The target is a MarR family winged helix-turn-helix transcriptional regulator from Gordonia.

Target sequence: MDLHPTDLRALIALLDAERDAEPATPAWLGRKLGGVNSATITSVLDRLERAGLIERTSDPGDRRKVLLSVTDRARDTGREFFGTLVDDALTALDEFSSDELAVIGRFLEAMREASDRSADDQNPT

Starting minibinder sequence: SRFFSLEELFDFMEKAKSLPLPELRKVIKQAEDYFDEAQRDDNEEGQRKYVAFMIIGVLVLIKKQ

The predicted pose of the binder on its target:
């Protein structure tokens, strides 16, 4: 898959929007990517559509609005990217002993507990 | 040697991303309980599975805040 870095950021944002049931438009995507201009968004969407990763449809409530959706190919691409990204990390876990995994587990529990305390402090009721 | 599939871990990550913070914390705690059980049972493959789920859960937790 020959994707520009901005194309990948856009695809991830659109996959997240689908998961969260958030409607996505080209304007929304431009804002999501940190204010990417409309010409760049058009180029990104054209490349993603040519790759079979997205579809554009009309908004039933406003025919001038374009709704963006991801395809099954995009979902598969996301799973493959996840697999490539984390496979080396998971292989690294095979090299840790049971005692070392216990230390890692204690650290992760401490991180969750620290997050719990932060949330309680911001919402103390 | 891996006790679980990448697909199972991916599905867990997607679930974790969709959960409200209180529910996400509960799911991470469940993974911790399973990790502790695997450790008590000397189940190294279970330890690897649930530490991987804990890693994903904690990363998602931090990013949502």
């Amino acid at each position: 898959m020959d994707l520009h870095p901005t194309d990948l950021r856009a695809l991830i944002a659109l996959l997240d929007a689908e998961r969260d049931a958030e409607p996505a438009t080209p304007a929304w995507l431009g804002r999501k990517l940190g204010g990417v201009n409309s010409a760049t968004i058009t180029s990104v969407l054209d490349r993603l559509e040519r790759a079979g990763l997205i579809e554009r449809t009309s908004d039933p409530g406003d025919r001038r609005k374009v709704l963006l959706s991801v395809t099954d190919r995009a979902r598969d691409t996301g799973r493959e990217f996840f697999g490539t990204l984390v496979d080396d990390a998971l292989t690294a876990l095979d090299e840790f002993s049971s005692d070392e995994l216990a230390v890692i587990g204690r650290f992760l529990e401490a991180m969750r507990e620290a997050s719990d305390r932060s949330a309680d402090d911001q919402n103390p009721t | 040697s891996r006790f679980f599939s990448l697909e199972e871990l991916f599905d867990f990550m997607e679930k974790a991303k969709s959960l409200p913070l209180p529910e996400l914390r509960k799911v991470i705690k469940q993974a911790e309980d399973y990790f502790d059980e695997a450790q008590r049972d000397d189940n190294e493959e279970g330890q690897r599975k649930y530490v991987a789920f804990m890693i994903i859960g904690v990363l998602v937790l931090i990013k949502k805040q």

All structures and binding changes here are computed predictions of each variant's interface, not measurements.

What happens when the binder changes S to M at position 1, M to L at position 13 and E to Q at position 32? S1 grazes target D94, M13 in helix 1 rests on target F82, and E32 in helix 2 forms a salt bridge with target R112 beside E109.

The design ranks far worse than the start and has no reliable modelled placement. Neutralizing the partner of target R112 may contribute, though no mutation is tested alone.

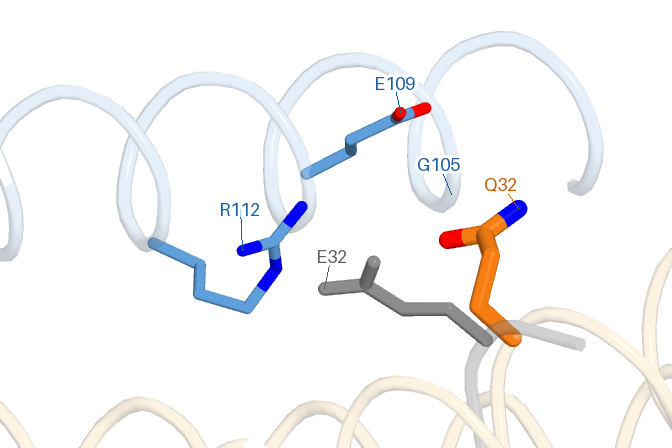
E to Q at position 32 near target E109 and R112, with the old side chain gray, the new one orange and target residues blue. Throughout, dashed lines are the polar contacts of just the one model drawn; the text follows the consensus of the predictions, so the two can differ.

How does the start respond to S to V at position 1, F to Y at position 35 and R to L at position 48? S1 brushes target D94, and F35 covers target L101, A102 and G105. R48 in helix 3 bonds to the target's L93 backbone and pairs with its D94.

Predicted affinity falls steeply. The complex is too uncertain to read, but a buried hydroxyl or the loss of arginine's polar bonds could be costly.

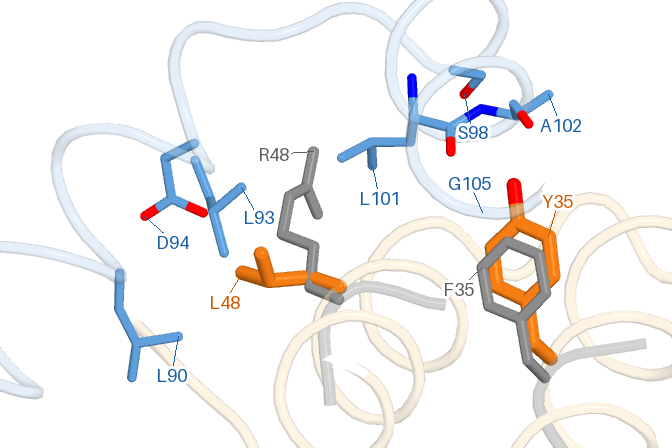
R to L at position 48 and F to Y at position 35, with target L93, D94 and L101.

What follows from L to G at position 9, R to L at position 25 and V to I at position 58? L9 touches target F82 and L90, R25 pairs with target D116, and V58 meets target L108 and M111.

This is predicted to diminish binding. G9 hardly reaches target F82, L25 touches target D116 without a salt bridge, and I58 meets target M111 and R112. Binder Q65 also loses its hydrogen bond to target S115. Lost polar bonds and glycine's tendency to loosen helices are plausible causes.

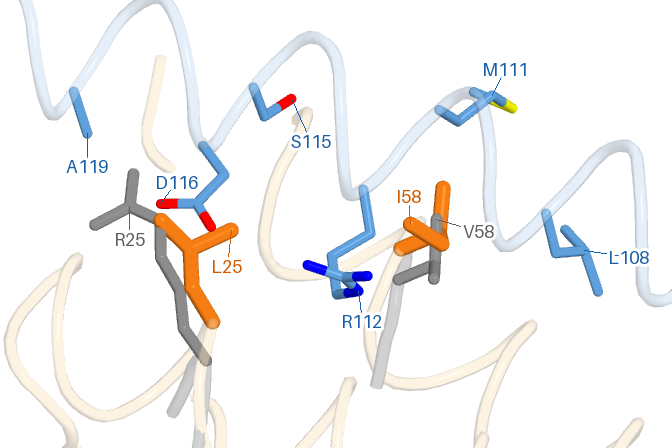
R to L at position 25 and V to I at position 58, with target M111, R112 and D116.

Where does a design rank with D to S at position 36, E to L at position 44 and I to Q at position 56? D36 lies near the like-charged target E109, E44 skims target S98, and I56 has no steady partner.

It ranks worse than the start. S36 makes no lasting contact, L44 grazes target F96 and L101, and Q56 meets target V86. Setting a polar amide against valine may outweigh any relief of repulsion.

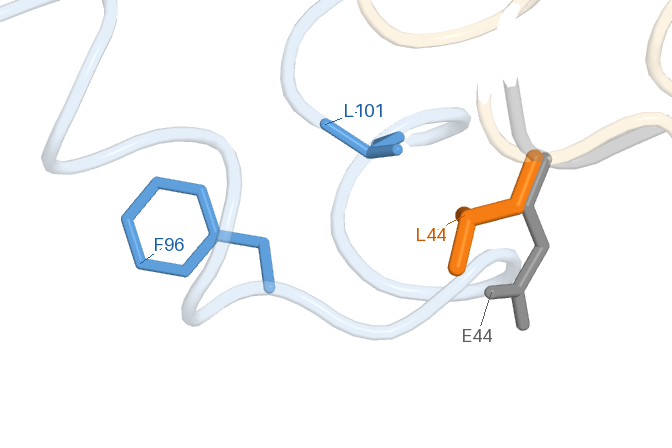
E to L at position 44 near target F96 and L101, with the old binder overlaid on the new pose.

What about E to M at position 32, A to L at position 52 and M to I at position 54? E32 pairs with target R112, A52 lightly touches target L90 and L93, and M54 lies against target G105 and L108.

Predicted affinity decreases sharply, and no dependable pose emerges. The charge at position 32 is gone again, although crowding by leucine or branched isoleucine could also matter.

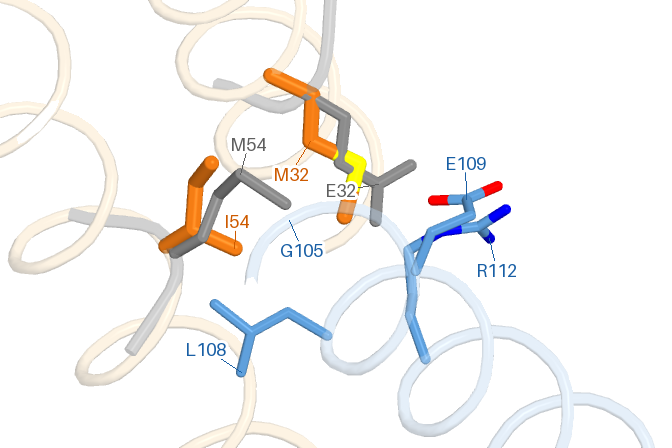
E to M at position 32 and M to I at position 54, with target G105, L108 and R112.

What comes of F to Y at position 3, F to P at position 4 and L to R at position 59? Only F4, in the opening loop, has a steady partner, target L90.

These mutations are predicted to boost binding and are carried forward. Y3 stays free, P4 makes a backbone hydrogen bond to target R19, and R59 in helix 3 lies against target L85 and V86. Binder L6 now engages target L15 and D16. Proline may help reseat helix 1 while arginine's long stem adds packing, but their shares cannot be separated.

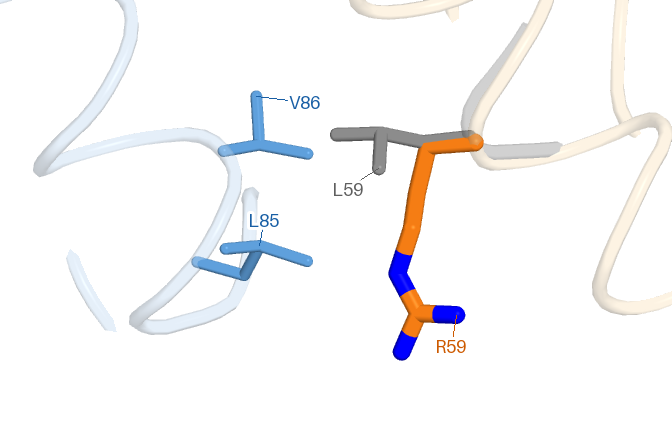
L to R at position 59 near target L85 and V86, with the old binder overlaid on the new pose.

How does this new best design take P to S at position 4, L to M at position 9, F to M at position 10 and A to V at position 52? P4 bonds to target R19, L9 touches target F82 and L90, F10 sits among target L8, I12 and F81, and A52 grazes target L90 and L93.

Predicted affinity is about unchanged, and the mutations are not kept. The binder shifts: S4 disengages, M9 meets target V86 and L90, M10 meets target R79, F82 and G83, and V52 reaches target L90. The new contacts may offset those lost around target D16.

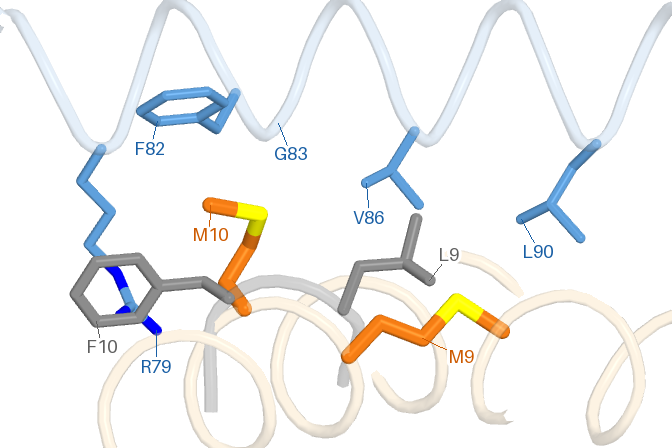
F to M at position 10 and L to M at position 9 near target F82 and V86, with the old binder overlaid on the new pose.

What is the effect of L to Y at position 6, F to H at position 35 and Q to E at position 47? L6 contacts target L15, D16 and R19, F35 covers target L101, A102 and G105, and Q47 hydrogen-bonds to target S98.

The result ranks worse than the best design so far. Y6 keeps its contacts and adds target F82, and E47 keeps its bond, but H35 only skims its patch. Smaller, more polar histidine probably suits that nonpolar surface less well.

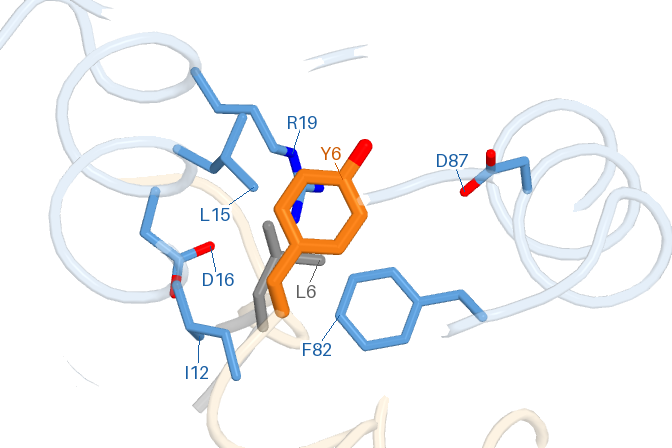
L to Y at position 6, with target L15, D16, R19 and F82.

How do L to I at position 9, I to Q at position 28, R to W at position 48 and Q to L at position 65 fare? L9 meets target F82 and L90, and I28 rests on target R112. R48 bonds to the target backbone at L93 and F96, and terminal Q65 to target S115.

They are predicted to diminish binding greatly, leaving no trustworthy pose. Lost hydrogen bonds or tryptophan's bulk might be responsible.

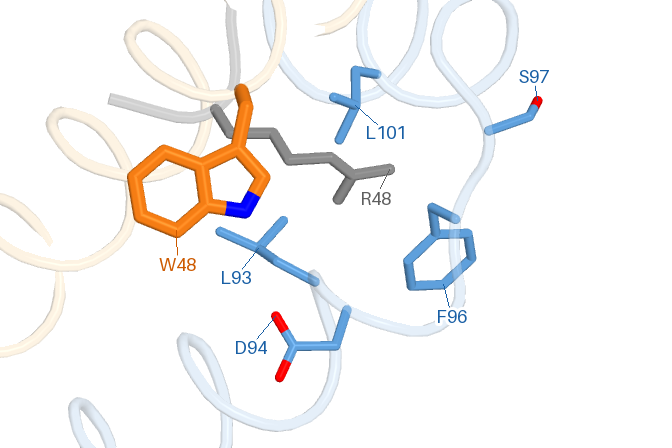
R to W at position 48 near target L93, F96 and L101, with the variant overlaid on the earlier pose.

What if the mutations are K to Y at position 29, E to F at position 32 and Q to V at position 65? K29 leans on target R112, E32 forms a salt bridge with it, and Q65 bonds to target S115.

Predicted affinity falls a long way, and the binder's placement becomes uncertain. Phenylalanine cannot supply the salt bridge, nor valine a side-chain hydrogen bond, which may explain the drop.

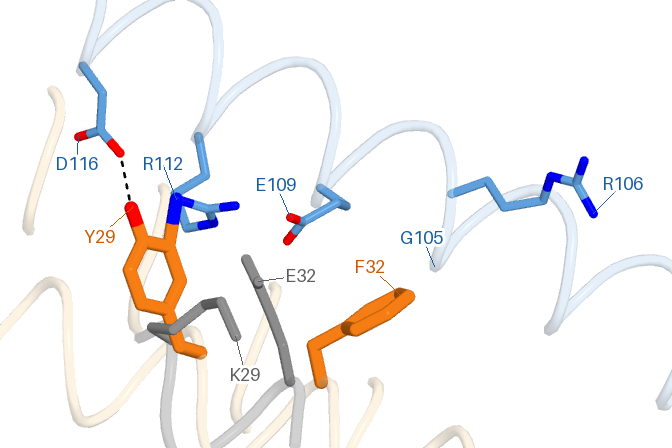
E to F at position 32 and K to Y at position 29, with target E109 and R112.

Which way does the prediction move with E to D at position 32, E to K at position 44, I to T at position 55 and Q to M at position 65? E32 pairs with target R112, E44 brushes target S98, I55 nestles against target A89, L93 and L108, and Q65 bonds to target S115.

This design ranks far worse. K44 gains a bond to the target's F96 backbone, but D32 lacks the salt bridge, T55 scarcely reaches target L108, and M65 touches target S115 without bonding. Charge alone seems insufficient at position 32, though lost hydrophobic packing could matter as much.

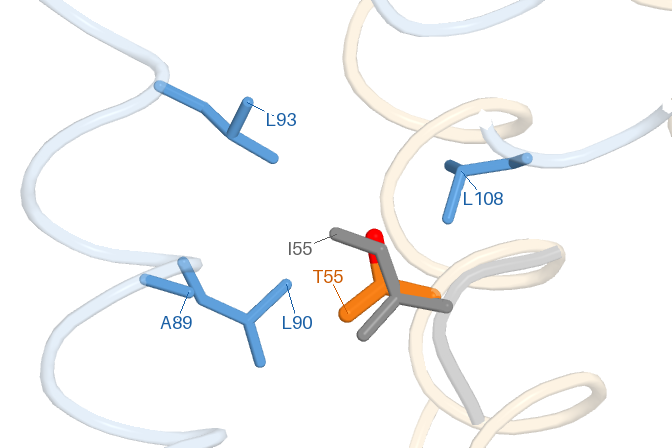
I to T at position 55, with target A89, L93 and L108.

What results from L to F at position 9, F to I at position 10, M to Y at position 13 and R to V at position 25? The first three together cover target L8, I12, F81, F82 and L90, while R25 pairs with target D116.

Predicted affinity decreases greatly. Without a credible pose, crowding along helix 1 and the missing salt bridge remain guesses.

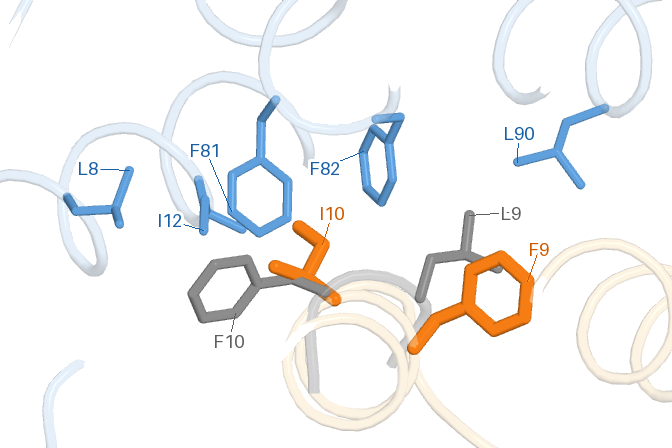
F to I at position 10 and L to F at position 9 near target F81 and F82, with the variant overlaid on the earlier pose.

How about E to T at position 7, K to I at position 29, D to K at position 36 and Q to Y at position 39? E7 bonds through its backbone to target D16, K29 touches target R112, D36 now has no steady partner, and Q39 rests on target A102.

Predicted affinity rises, making this the best design so far. T7 adds a side-chain hydrogen bond to target D16, I29 still meets target R112, and K36 forms a salt bridge with target E109. Y39 lies against target S98 and A102 and bonds to target D99. A better match to these acidic residues probably helps.

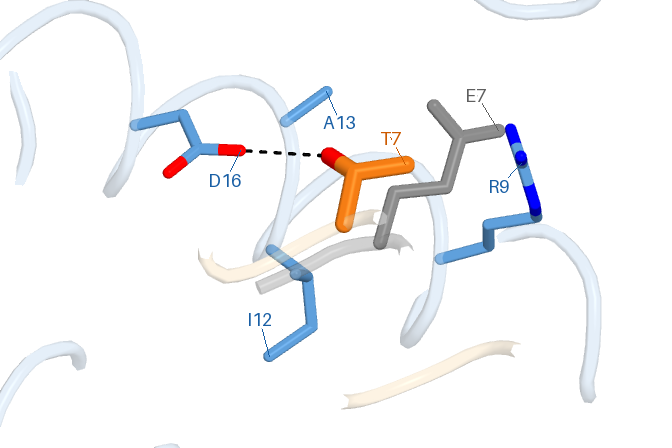
E to T at position 7, with target R9, I12, A13 and D16.

From there, what do P to F at position 4, Y to Q at position 39 and R to L at position 59 do? P4 grazes target R19, Y39 engages target S98, D99 and A102, and R59 touches target V86.

Restoring these starting residues is predicted to diminish binding severely. F4 returns to target L90, while Q39 and L59 make only glancing contact with target A102 and V86, respectively. This supports a role for P4 or R59 in the earlier gain, without isolating either.

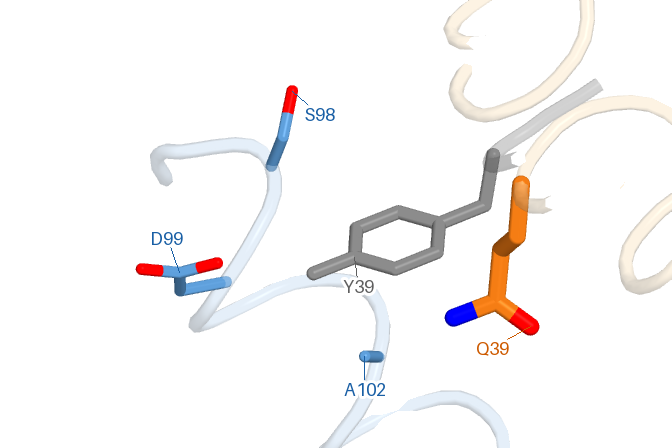
Y to Q at position 39, with target S98, D99 and A102.

How does a design compare when it carries F to Y at position 10, K to Y at position 36 and E to K at position 44? F10 contacts target L8, R9, I12 and F81, K36 pairs with target E109, and E44 skims target S98.

It ranks worse than the best design so far. Y10 and K44 keep the same neighbors, while Y36 replaces the salt bridge with a hydrogen bond. Binder R48 trades its bonds to the target backbone for pairing with target D94. Losing lysine's charge or burying a hydroxyl at position 10 may be the cost.

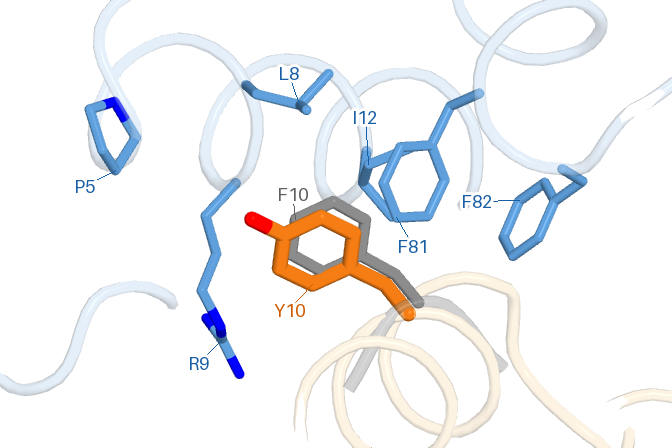
F to Y at position 10, with target L8, R9, I12 and F81.

What is expected from R to L at position 2, L to V at position 9 and I to K at position 29? R2 lies against the like-charged target R19, L9 touches target F82 and L90, and I29 meets target R112.

Predicted affinity decreases. All three positions keep their partners, and L2 adds a backbone bond to target D20, so the contacts do not explain the result. Valine's weaker preference for helices is one possibility.

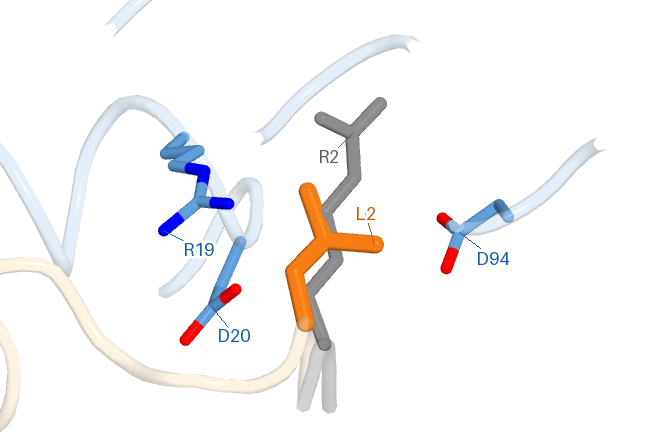
R to L at position 2, with target R19, D20 and D94.

Where do R to H at position 2, Y to N at position 39, E to S at position 44 and R to I at position 48 lead? R2 touches target R19, Y39 engages target S98, D99 and A102, E44 brushes target S98, and R48 bonds to the target backbone at L93 and F96.

The design ranks about the same and is not adopted. H2 and S44 have no steady contacts, and N39 and I48 only faint ones. Gains elsewhere, including binder F35 against target G105, may compensate, and neither Y39 nor R48 appears indispensable.

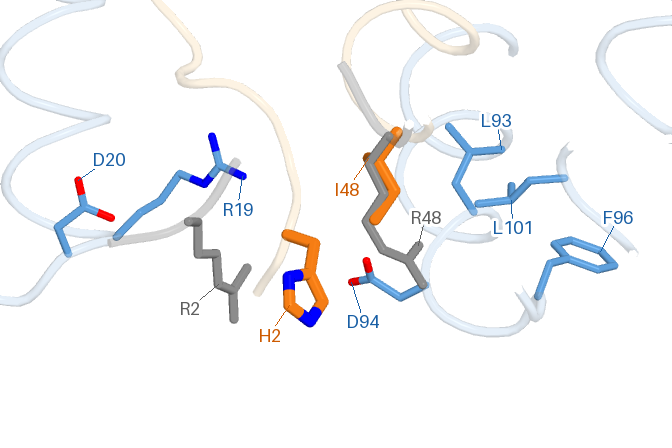
R to I at position 48 and R to H at position 2, with target R19, L93 and L101.

What happens with L to A at position 9, Y to K at position 34 and Y to I at position 39? L9 meets target F82 and L90, Y34 has no steady partner, and Y39 contacts target S98, D99 and A102.

Predicted affinity increases, and the mutations are kept. A9 retains target F82, K34 stays free, and I39 rests on target A102. Binder F10 gains target F82, and binder F35 regains target G105. Smaller neighbors may let these rings settle closer, with alanine supporting the helix better than glycine or valine.

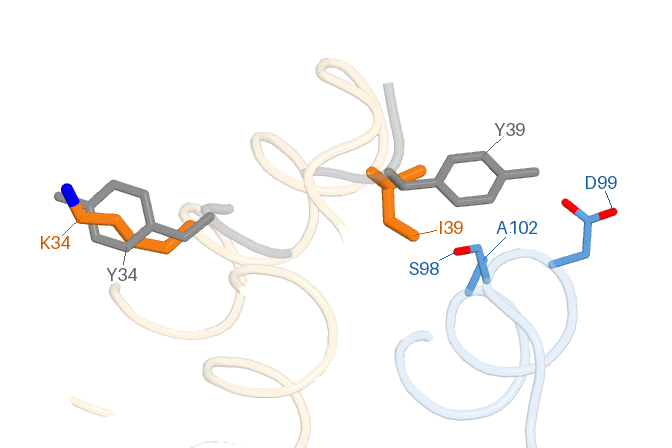
Y to I at position 39 and Y to K at position 34, with target S98, D99 and A102.

This last design is the best overall, with a confidently predicted interface, and it ranks far better than the start: SRYPSLTEAFDFMEKAKSLPLPELRKVIIQAEDKFKEAIRDDNEEGQRKYVAFMIIGVRVLIKKQ

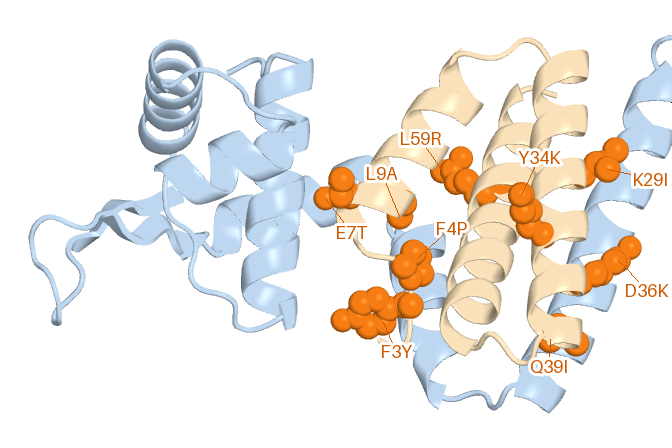
The final complex, with the target pale blue, the binder pale orange and side chains that differ from the start as orange spheres.

The predictions favor a hydrophobic face spread over all three binder helices. In helix 1, L6 meets target L15, while aromatic F10 and flexible M13 cover target F81 and F82, with small A9 alongside. In helix 2, F35 offers a nonpolar ring to target L101, A102 and G105. In helix 3, V51, M54, I55 and V58 line target L93, L108 and M111. Proline at position 4 and a long arginine at position 59 are favored in combination.

Around that face, the predictions favor matched polar partners: binder T7 with target D16, binder R25 with target D116, binder E32 with target R112, binder K36 with target E109, and binder Q65 with target S115. Positions 39 and 48 allow some variety. The changes to avoid are replacing E32 or Q65, which always accompanies a large predicted loss, and putting smaller polar residues at positions 35 or 55. Because every design combines mutations, each of these preferences remains an inference.